Q: Which surface of the target does this minibinder cover?

A: It covers a largely helical face of mitochondrial Apoptogenic protein 1 from Hymenoptera, where aromatic and aliphatic side chains lie among polar ones, along with a neighboring loop. Every structure and outcome here is computed, and none is measured.

Q: The target sequence is: MMKFCSYQNFKYCRNFNRLYSTTLPNLKISKESSKTGDIIGPPDELSNLRPIIFAKPDNETETEKKYRLAKEKTQEWNQEFWSKHNAKFIQERKEFQKNLTADGKSITADEMSVFYKSFLDRTWIIHLTYNISWYKQNIRNLFLEMKVRLSKLKFK

The starting binder, 65 residues in three helices, is: SREEIIEEILEAFVEENEGASKIAKDILEEYFEKGDEAAKEILVKYFGIPAERLEKYAEEIKEAE

Folding the sequences together gives this model.
């Protein structure tokens, strides 16, 4: 069952992601990629996502190329979304703190909580739209992976 | 260490596509540093992290530090 994504039910957005992960195990790119020498780096400081350099198979077929390029496009899109989103968070947090310290007072914990709640409440629709696009791309990439695996079985 | 505990919390309770975990990480750091009850409420309400687990982790961090 799909549930609407909101920050009041952030675990709810994770349940949507988990549904695709548990019912579509090939959504996990790392297993298929690791057999050919994919390189996985540390989390990006801004996006918090690990970059992956996808290995190119020897004698890559057109189907294999489409799959590899689709994975690269999904990763690029994902990195760009979270980099922009987190940069906005950092900038708005900084502005909020600056406005509250203009009188020379330190910021209370209750005041910071107002900012966090406001930011989360303002951005939940963006997260819902992102999750829908994320799952659409993962479904497409799953079909491409299945095509690659079928092509290997039919033509030795 | 505090960073290891925060990563454990993020992996257990925050979205598997870890982009959103940046915000949760920031709030967790503030809670563990200042003991902010309002930050705890946000972590429970918006991220679904059990309050008992947050309190237990905070005690572990205080003992280690």
């Amino acid at each position: 069952m799909m549930k609407f994504c909101s920050y009041q039910n952030f675990k709810y957005c994770r349940n949507f992601n988990r549904l695709y992960s548990t019912t579509l195990p090939n959504l996990k790119i790392s297993k298929e990629s690791s057999k050919t020498g994919d390189i996985i780096g540390p989390p990006d400081e801004l996006s918090n996502l690990r970059p992956i350099i996808f290995a190119k198979p020897d004698n890559e077929t057109e189907t294999e190329k489409k799959y590899r390029l689709a994975k690269e496009k999904t990763q690029e899109w994902n990195q760009e979304f979270w980099s922009k989103h987190n940069a906005k968070f950092i900038q708005e947090r900084k502005e909020f703190q600056k406005n509250l310290t203009a009188d020379g007072k330190s910021i209370t914990a209750d005041e910071m909580s107002v900012f966090y709640k406001s930011f989360l409440d303002r951005t939940w629709i963006i997260h819902l739209t992102y999750n829908i696009s994320w799952y659409k791309q993962n479904i497409r990439n799953l079909f491409l992976e299945m095509k690659v695996r079928l092509s290997k079985l039919k033509f030795k | 260490s505090r960073e290891e505990i925060i990563e454990e919390i993020l992996e257990a309770f925050v979205e598997e596509n870890e982009g959103a975990s940046k915000i949760a990480k920031d709030i967790l750091e503030e809670y563990f540093e200042k003991g902010d009850e309002a930050a705890k409420e946000i972590l429970v309400k918006y991220f679904g992290i059990p309050a008992e687990r947050l309190e237990k982790y905070a005690e572990e961090i205080k003992e280690a530090e």

What does E30I do in the binder's second helix?

A: It is predicted to impair binding. Binder Glu30 lies against target Met112 and hydrogen-bonds to target Tyr116, whereas the isoleucine variant cannot be placed reliably. Isoleucine branches close to the backbone, which may suit this helical site poorly. The start remains the working design.

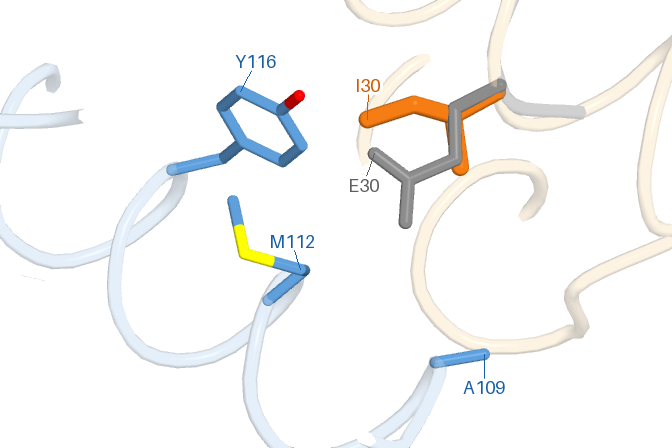
E30I overlaid on the earlier pose, with the old side chain gray, the new one orange, and target Ala109, Met112 and Tyr116 blue. Only one of the repeated predictions is pictured each time, with dashes for its possible hydrogen bonds; a bond that most other predictions lack is treated as absent in the text.

Q: What about A20Y+A39L, in the second and third helices?

A: The pair is predicted to impair binding. Binder Ala20 nestles against target Phe10 and Trp82, and binder Ala39 makes a backbone hydrogen bond to target Ser113. With both enlarged, no dependable pose emerges. Crowding is plausible, but neither substitution can be blamed alone.

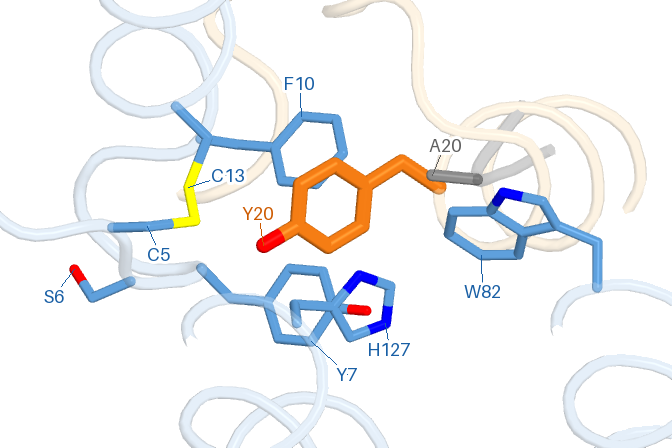
A20Y overlaid on the earlier pose, near target Phe10, Trp82 and His127.

Q: How does N17V+F47R fare?

A: This trial is predicted to impair binding, and its placement is uncertain. In the first helix, valine cannot reproduce the hydrogen bond from binder Asn17 to target Tyr130. In the third, arginine puts a charge where binder Phe47 meets the hydrophobic target residues Phe10 and Leu120. Either could be costly.

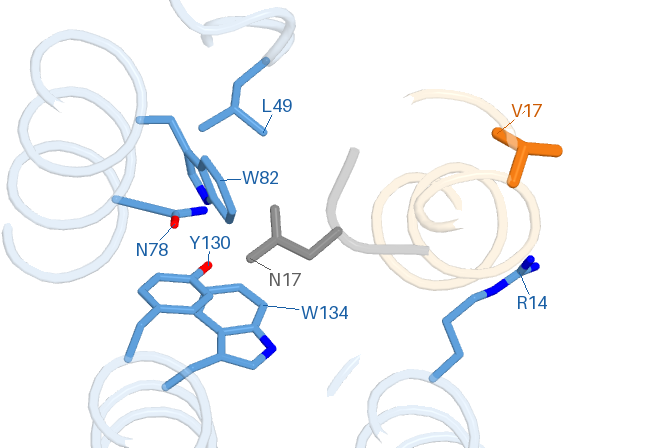
N17V overlaid on the earlier pose, near target Trp82, Tyr130 and Trp134.

Q: And N17H by itself?

A: Histidine is also predicted to impair binding. It can form hydrogen bonds, but its ring may not fit where binder Asn17 reaches target Tyr130. The modelled complex is too uncertain to show what it does instead.

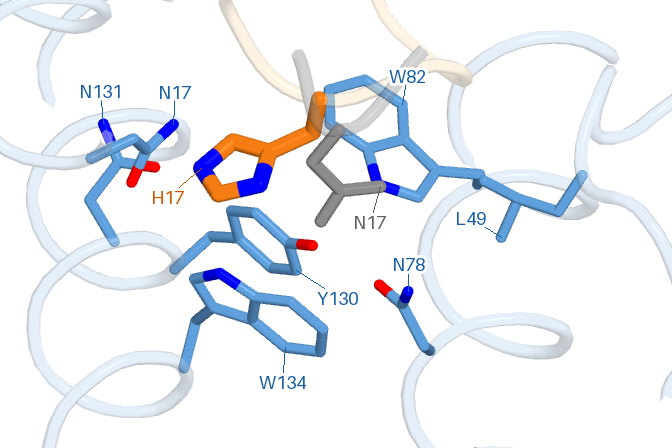
N17H overlaid on the earlier pose, near target Asn78, Trp82 and Tyr130.

Q: What happens with N17M?

A: It is predicted to impair binding, again without a trustworthy pose. Methionine is flexible but lacks the amide that bonds to target Tyr130. Taken together, the replacements suggest that the starting design prefers a compact polar side chain here, and binder Asn17 stays.

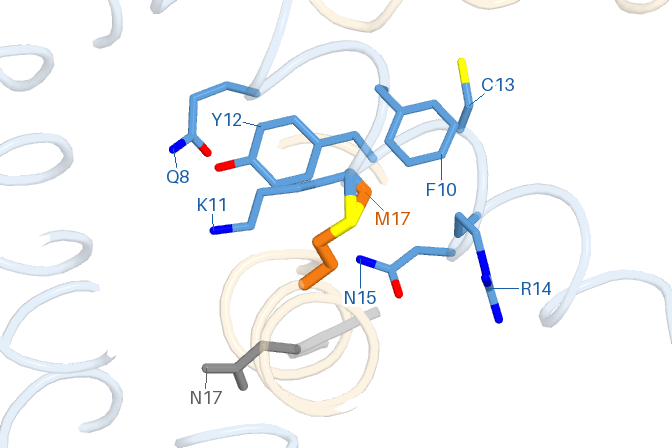
N17M with target Phe10, Tyr12 and Arg14 among the residues drawn.

Q: What does K22V do in the second helix?

A: It is predicted to improve binding greatly. Binder Lys22 hydrogen-bonds to the backbone of target Glu45 and rests on target Asn86. Valine gives up that bond and sits against target Asn48 and Asn86, while binder Ser21 loses its bond to Asn48. A short nonpolar side chain may let the helix seat better, outweighing the lost polar contacts. This becomes the working design.

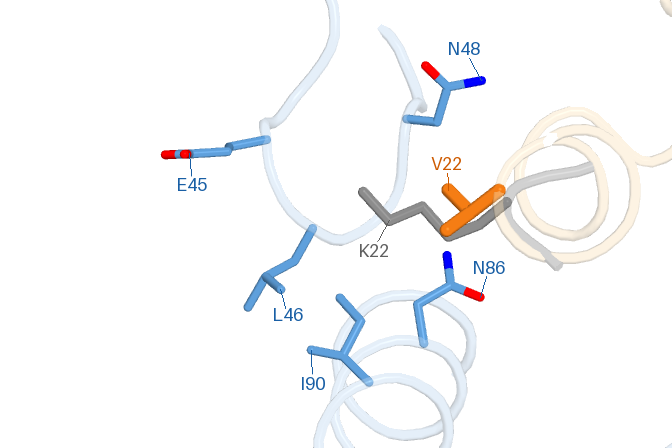
K22V with target Glu45, Asn48, Asn86 and Ile90.

Q: How about F13Y+E16N in the first helix?

A: Predicted binding is about the same. Binder position 13 has no consistent target contact with either ring. Binder Glu16 touches target Thr23 and Leu24 and hydrogen-bonds to the former, contacts that asparagine drops as the pose shifts. They appear dispensable, and the pair is not kept.

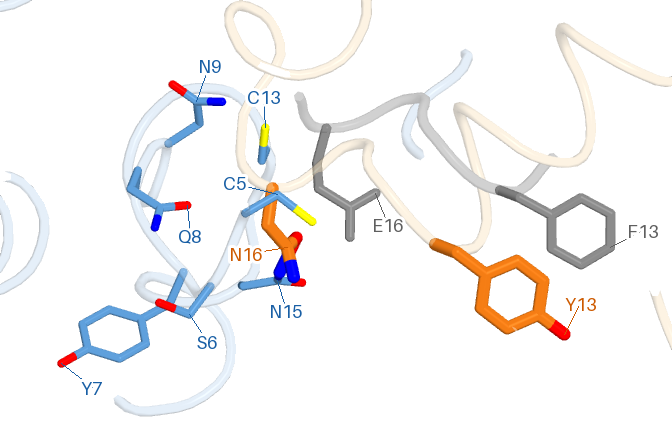
F13Y+E16N with target Tyr7, Gln8 and Asn9 among the residues drawn.

Q: What comes of Y46T in the third helix?

A: Threonine is predicted to impair binding. Binder Tyr46 lays its ring on target Leu120 and hydrogen-bonds to target Asp121. Threonine meets target Tyr7 instead, in a shifted pose where binder Lys34 bonds to the backbone of target Ile107. Tyrosine's reach and polar tip probably offer more, so it stays.

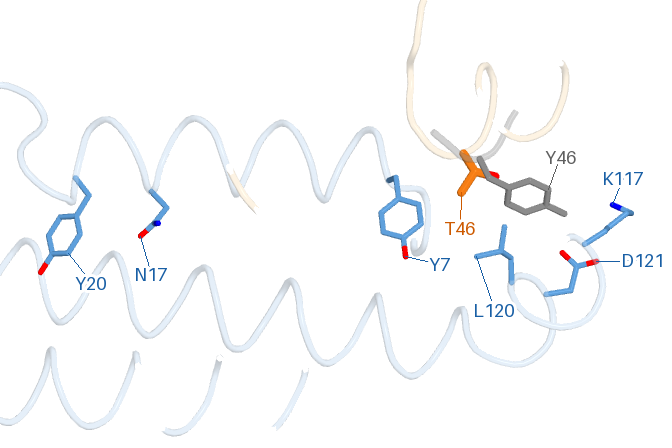
Y46T with target Tyr7, Lys117, Leu120 and Asp121.

Q: And E18P+G19P, where the loop enters the second helix?

A: Together they are predicted to impair binding severely. Both positions keep their backbone hydrogen bonds, to target Asn48 and Asn86 respectively. Binder Pro19 adds contact with target Leu49 and Trp82, and binder Ser21 regains its bond to Asn48, but the pose moves and binder Ala20 leaves Trp82. Adjacent prolines may strain this turn, since the contacts alone hardly explain so large an effect.

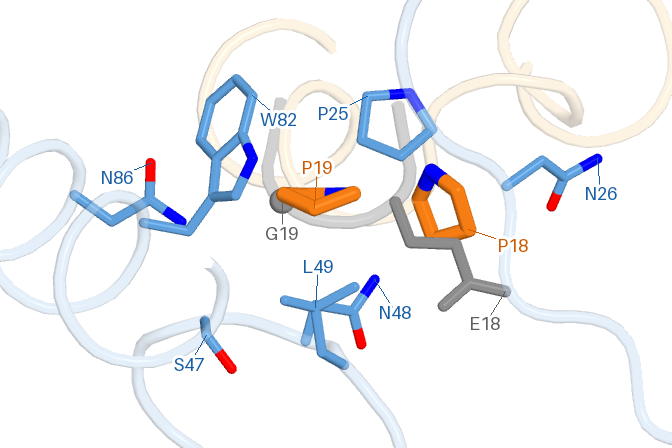
E18P+G19P with target Asn48, Leu49, Trp82 and Asn86.

Q: What is the effect of I23N in the second helix?

A: It is predicted to impair binding sharply. Binder Ile23 fits against target Phe89 and Phe119, and the asparagine variant finds no reliable placement. Burying an amide against those rings probably costs it contact with water without supplying hydrogen-bond partners.

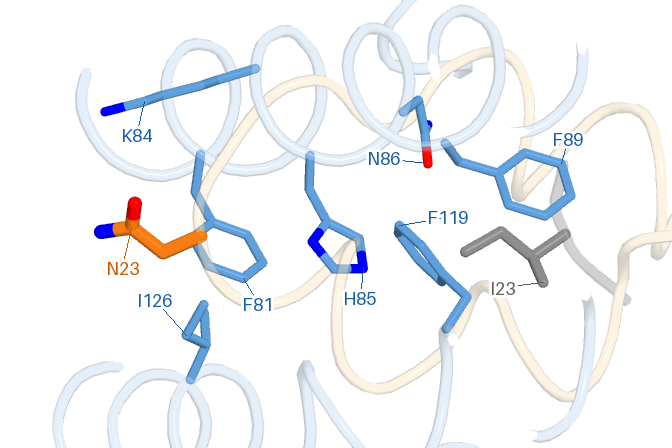
I23N overlaid on the earlier pose, near target His85, Phe89 and Phe119.

Q: How does E30L compare with the working design?

A: Leucine is predicted to improve binding, and it is carried forward. By now binder Glu30 touches target Ala109, Met112 and Tyr116 without a hydrogen bond. Leucine retains Ala109 and Tyr116 and removes a charge from this largely nonpolar patch. It also favors helices more than isoleucine does, which may explain the contrast with E30I, although that trial lacks Val22 in the binder.

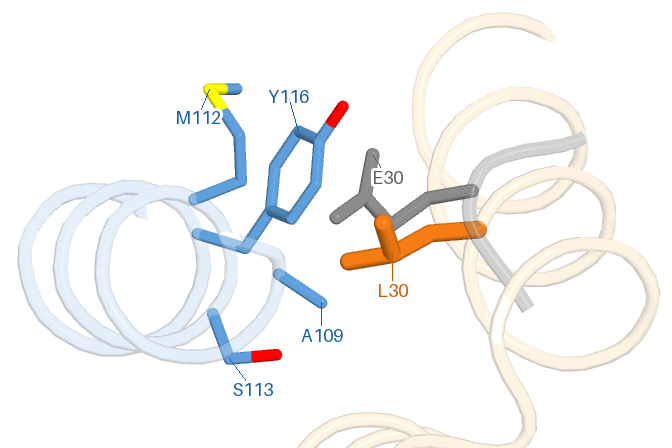
E30L with target Ala109, Met112, Ser113 and Tyr116.

Q: What about D36M, in the loop before the third helix?

A: This substitution is predicted to impair binding. Binder Asp36 touches target Ala109 and hydrogen-bonds to target Ser113, though it lies near the like charge of target Asp110. Methionine contacts Ala109 and Asp110, but the pose shifts and Ser113 loses its bonds to both this position and binder Ala39. Relieving the repulsion seems not to repay the loss of a polar group.

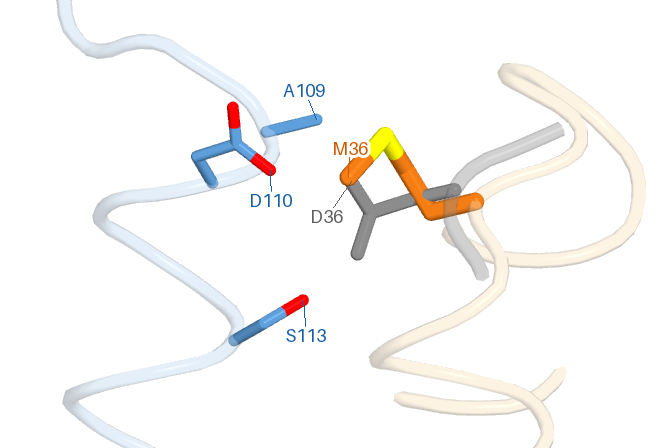
D36M with target Ala109, Asp110 and Ser113.

Q: How does A12S+K34R turn out?

A: Predicted binding is essentially unchanged. Binder position 12, in the first helix, has no lasting target contact before or after, and arginine in the second helix leans on target Ala109 just as lysine does. A shift brings binder Ile23 against target Tyr116 and Leu120 without evident benefit, so the working design stands.

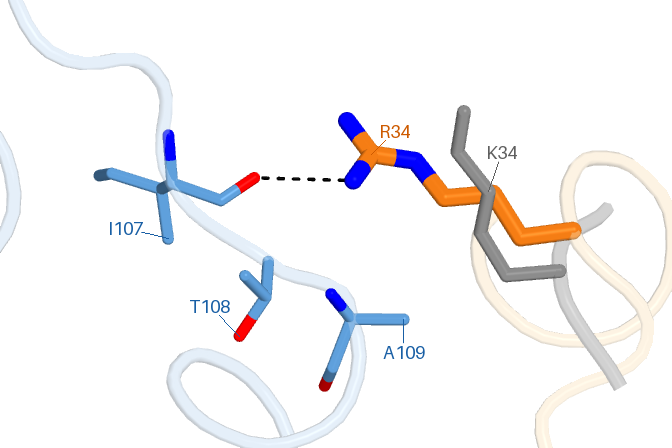
K34R with target Ile107, Thr108 and Ala109.

Q: And S21G+D36N?

A: This pair is predicted to improve binding, and both join the working design. Binder position 21 only grazes target Asn48 either way. Binder Asn36 keeps the contact with target Ala109 and the bond to target Ser113, and it hydrogen-bonds to target Asp110, though binder Ala39 loses its bond to Ser113. Turning a repulsion into a hydrogen bond is a plausible cause, but the trial does not separate the two substitutions.

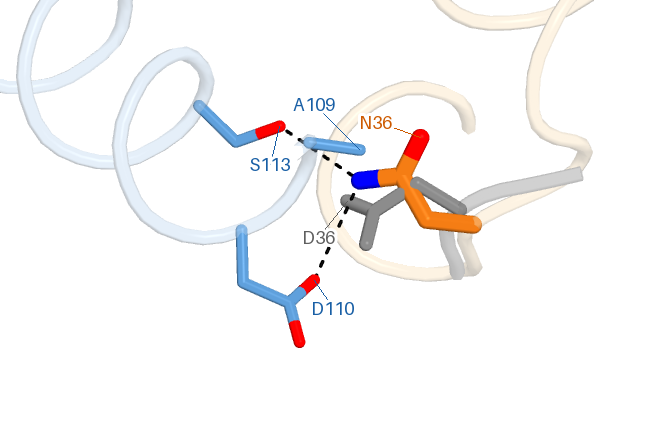
D36N with target Ala109, Asp110 and Ser113.

Q: What does I5L do in the first helix?

A: It leaves predicted binding about level and is not kept. Neither side chain engages the target steadily, which fits that result. Elsewhere, binder Val22 loses a contact with target Phe89 at no apparent cost.

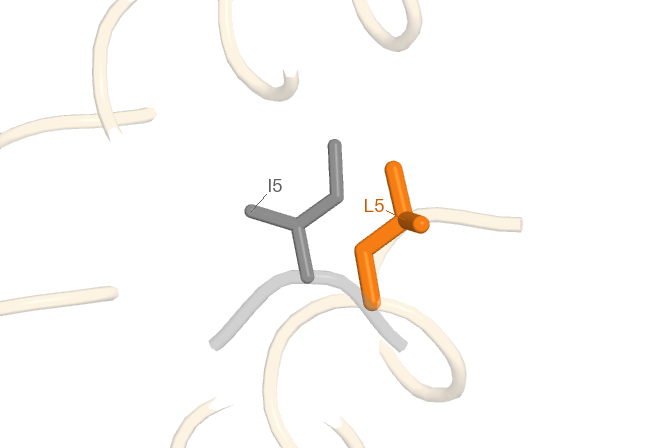
I5L, with no target residue near enough to be drawn.

Q: What about A38S in the third helix?

A: Serine is predicted to improve binding and enters the working design. Like alanine, it only brushes target Asp110 and Ser113, so local contacts do not explain the gain. The pose shifts: binder Val14 makes a backbone hydrogen bond to target Asn48, binder Glu15 forms a salt bridge with target Arg50, and binder Leu30 reaches target Met112. Meanwhile binder Val22 leaves target Asn48, binder Lys34 leaves target Ala109, and binder Asn36 loses its bond to target Ser113. The benefit may come from this overall reseating.

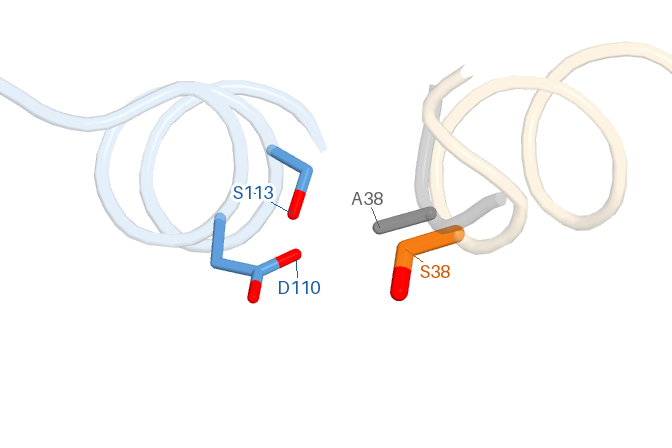
A38S with target Asp110 and Ser113.

Q: How does I42L fare, one turn along?

A: It makes no appreciable difference to predicted binding. Binder Ile42 rests on target Ser113 and Lys117, while leucine meets target Tyr116, Lys117 and Leu120. In the shifted pose, binder Lys34 returns to target Ala109 and binder Lys45 moves away from target Lys117. Either aliphatic shape seems acceptable, and isoleucine stays.

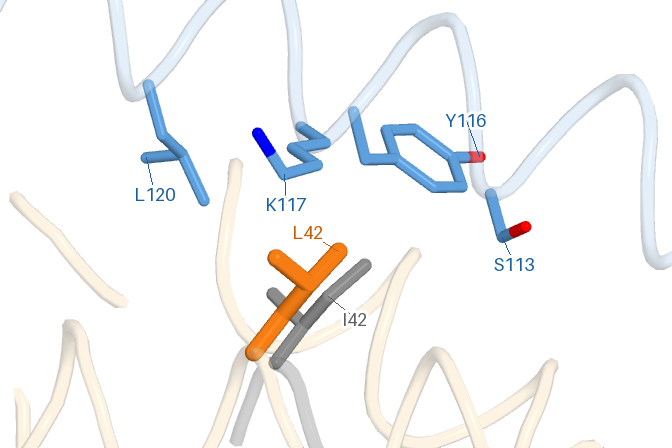
I42L with target Ser113, Tyr116, Lys117 and Leu120.

Q: What happens with E18I+K45E, in the first loop and third helix?

A: The combination is predicted to impair binding. Binder position 18 keeps its backbone bond to target Asn48. Glutamate removes the like-charge pairing of binder Lys45 with target Lys117, yet forms no salt bridge and merely skims target Lys11. As the pose moves, binder Val14 trades its bond to target Asn48 for contact with target Pro43 and Arg50. That exchange may be unfavorable, but which substitution is responsible is unclear.

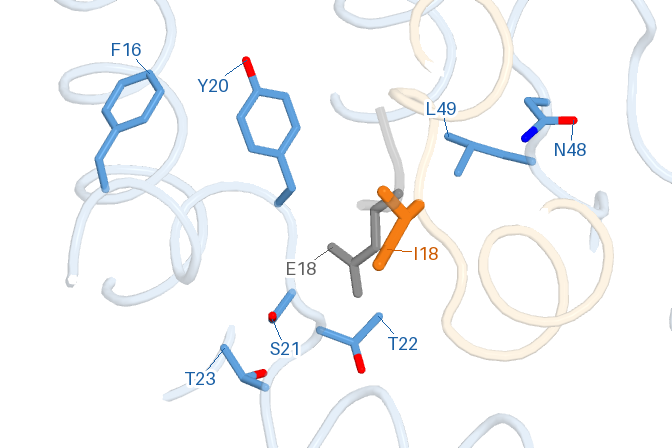
E18I with target Thr23, Asn48 and Leu49 among the residues drawn.

Q: Which design is best overall?

A: The one carrying S21G+K22V+E30L+D36N+A38S, a set predicted to improve binding greatly over the start, with a confidently modelled interface. Its sequence is: SREEIIEEILEAFVEENEGAGVIAKDILELYFEKGNESAKEILVKYFGIPAERLEKYAEEIKEAE

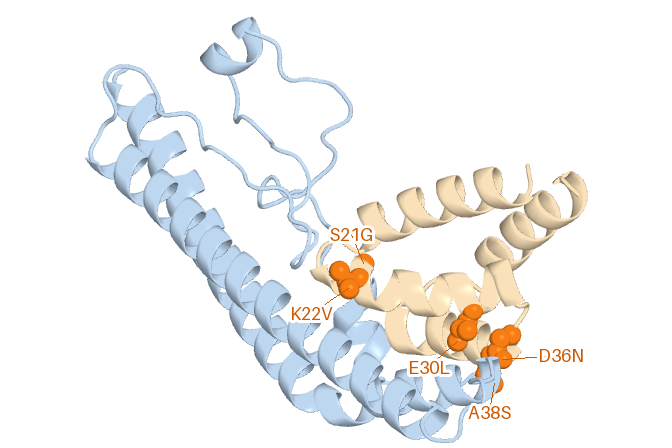
The whole final complex, with the target pale blue, the binder pale orange and the side chains that differ from the start as orange spheres.

Q: So what does this target want from a binder?

A: The predictions favor a nonpolar face on the binder's second helix: compact Val22 against target Asn86, Ile23 against target Phe89 and Phe119, and Leu30 against target Ala109, Met112 and Tyr116. Binder Ala20 sits on target Trp82. Binder Ile27 also meets Tyr116, and binder Asp26 pairs with target Arg93, though no trial varies these two.

Around that face, they favor well-matched polar groups: binder Asn36 beside target Asp110, binder Glu15 opposite target Arg50, and backbone hydrogen bonds to target Asn48 and Asn86. The binder's third helix does best with serine at 38, isoleucine or leucine at 42, and Tyr46 spanning target Leu120 and Asp121.

In the binder, they disfavor asparagine at 23, isoleucine at 30, methionine at 36, threonine at 46 and paired prolines at 18 and 19. Replacing Asn17 is also unfavorable in the starting design, although it lies outside the final interface. Contacts are best judged across the whole pose, because predicted binding can improve even as a hydrogen bond disappears.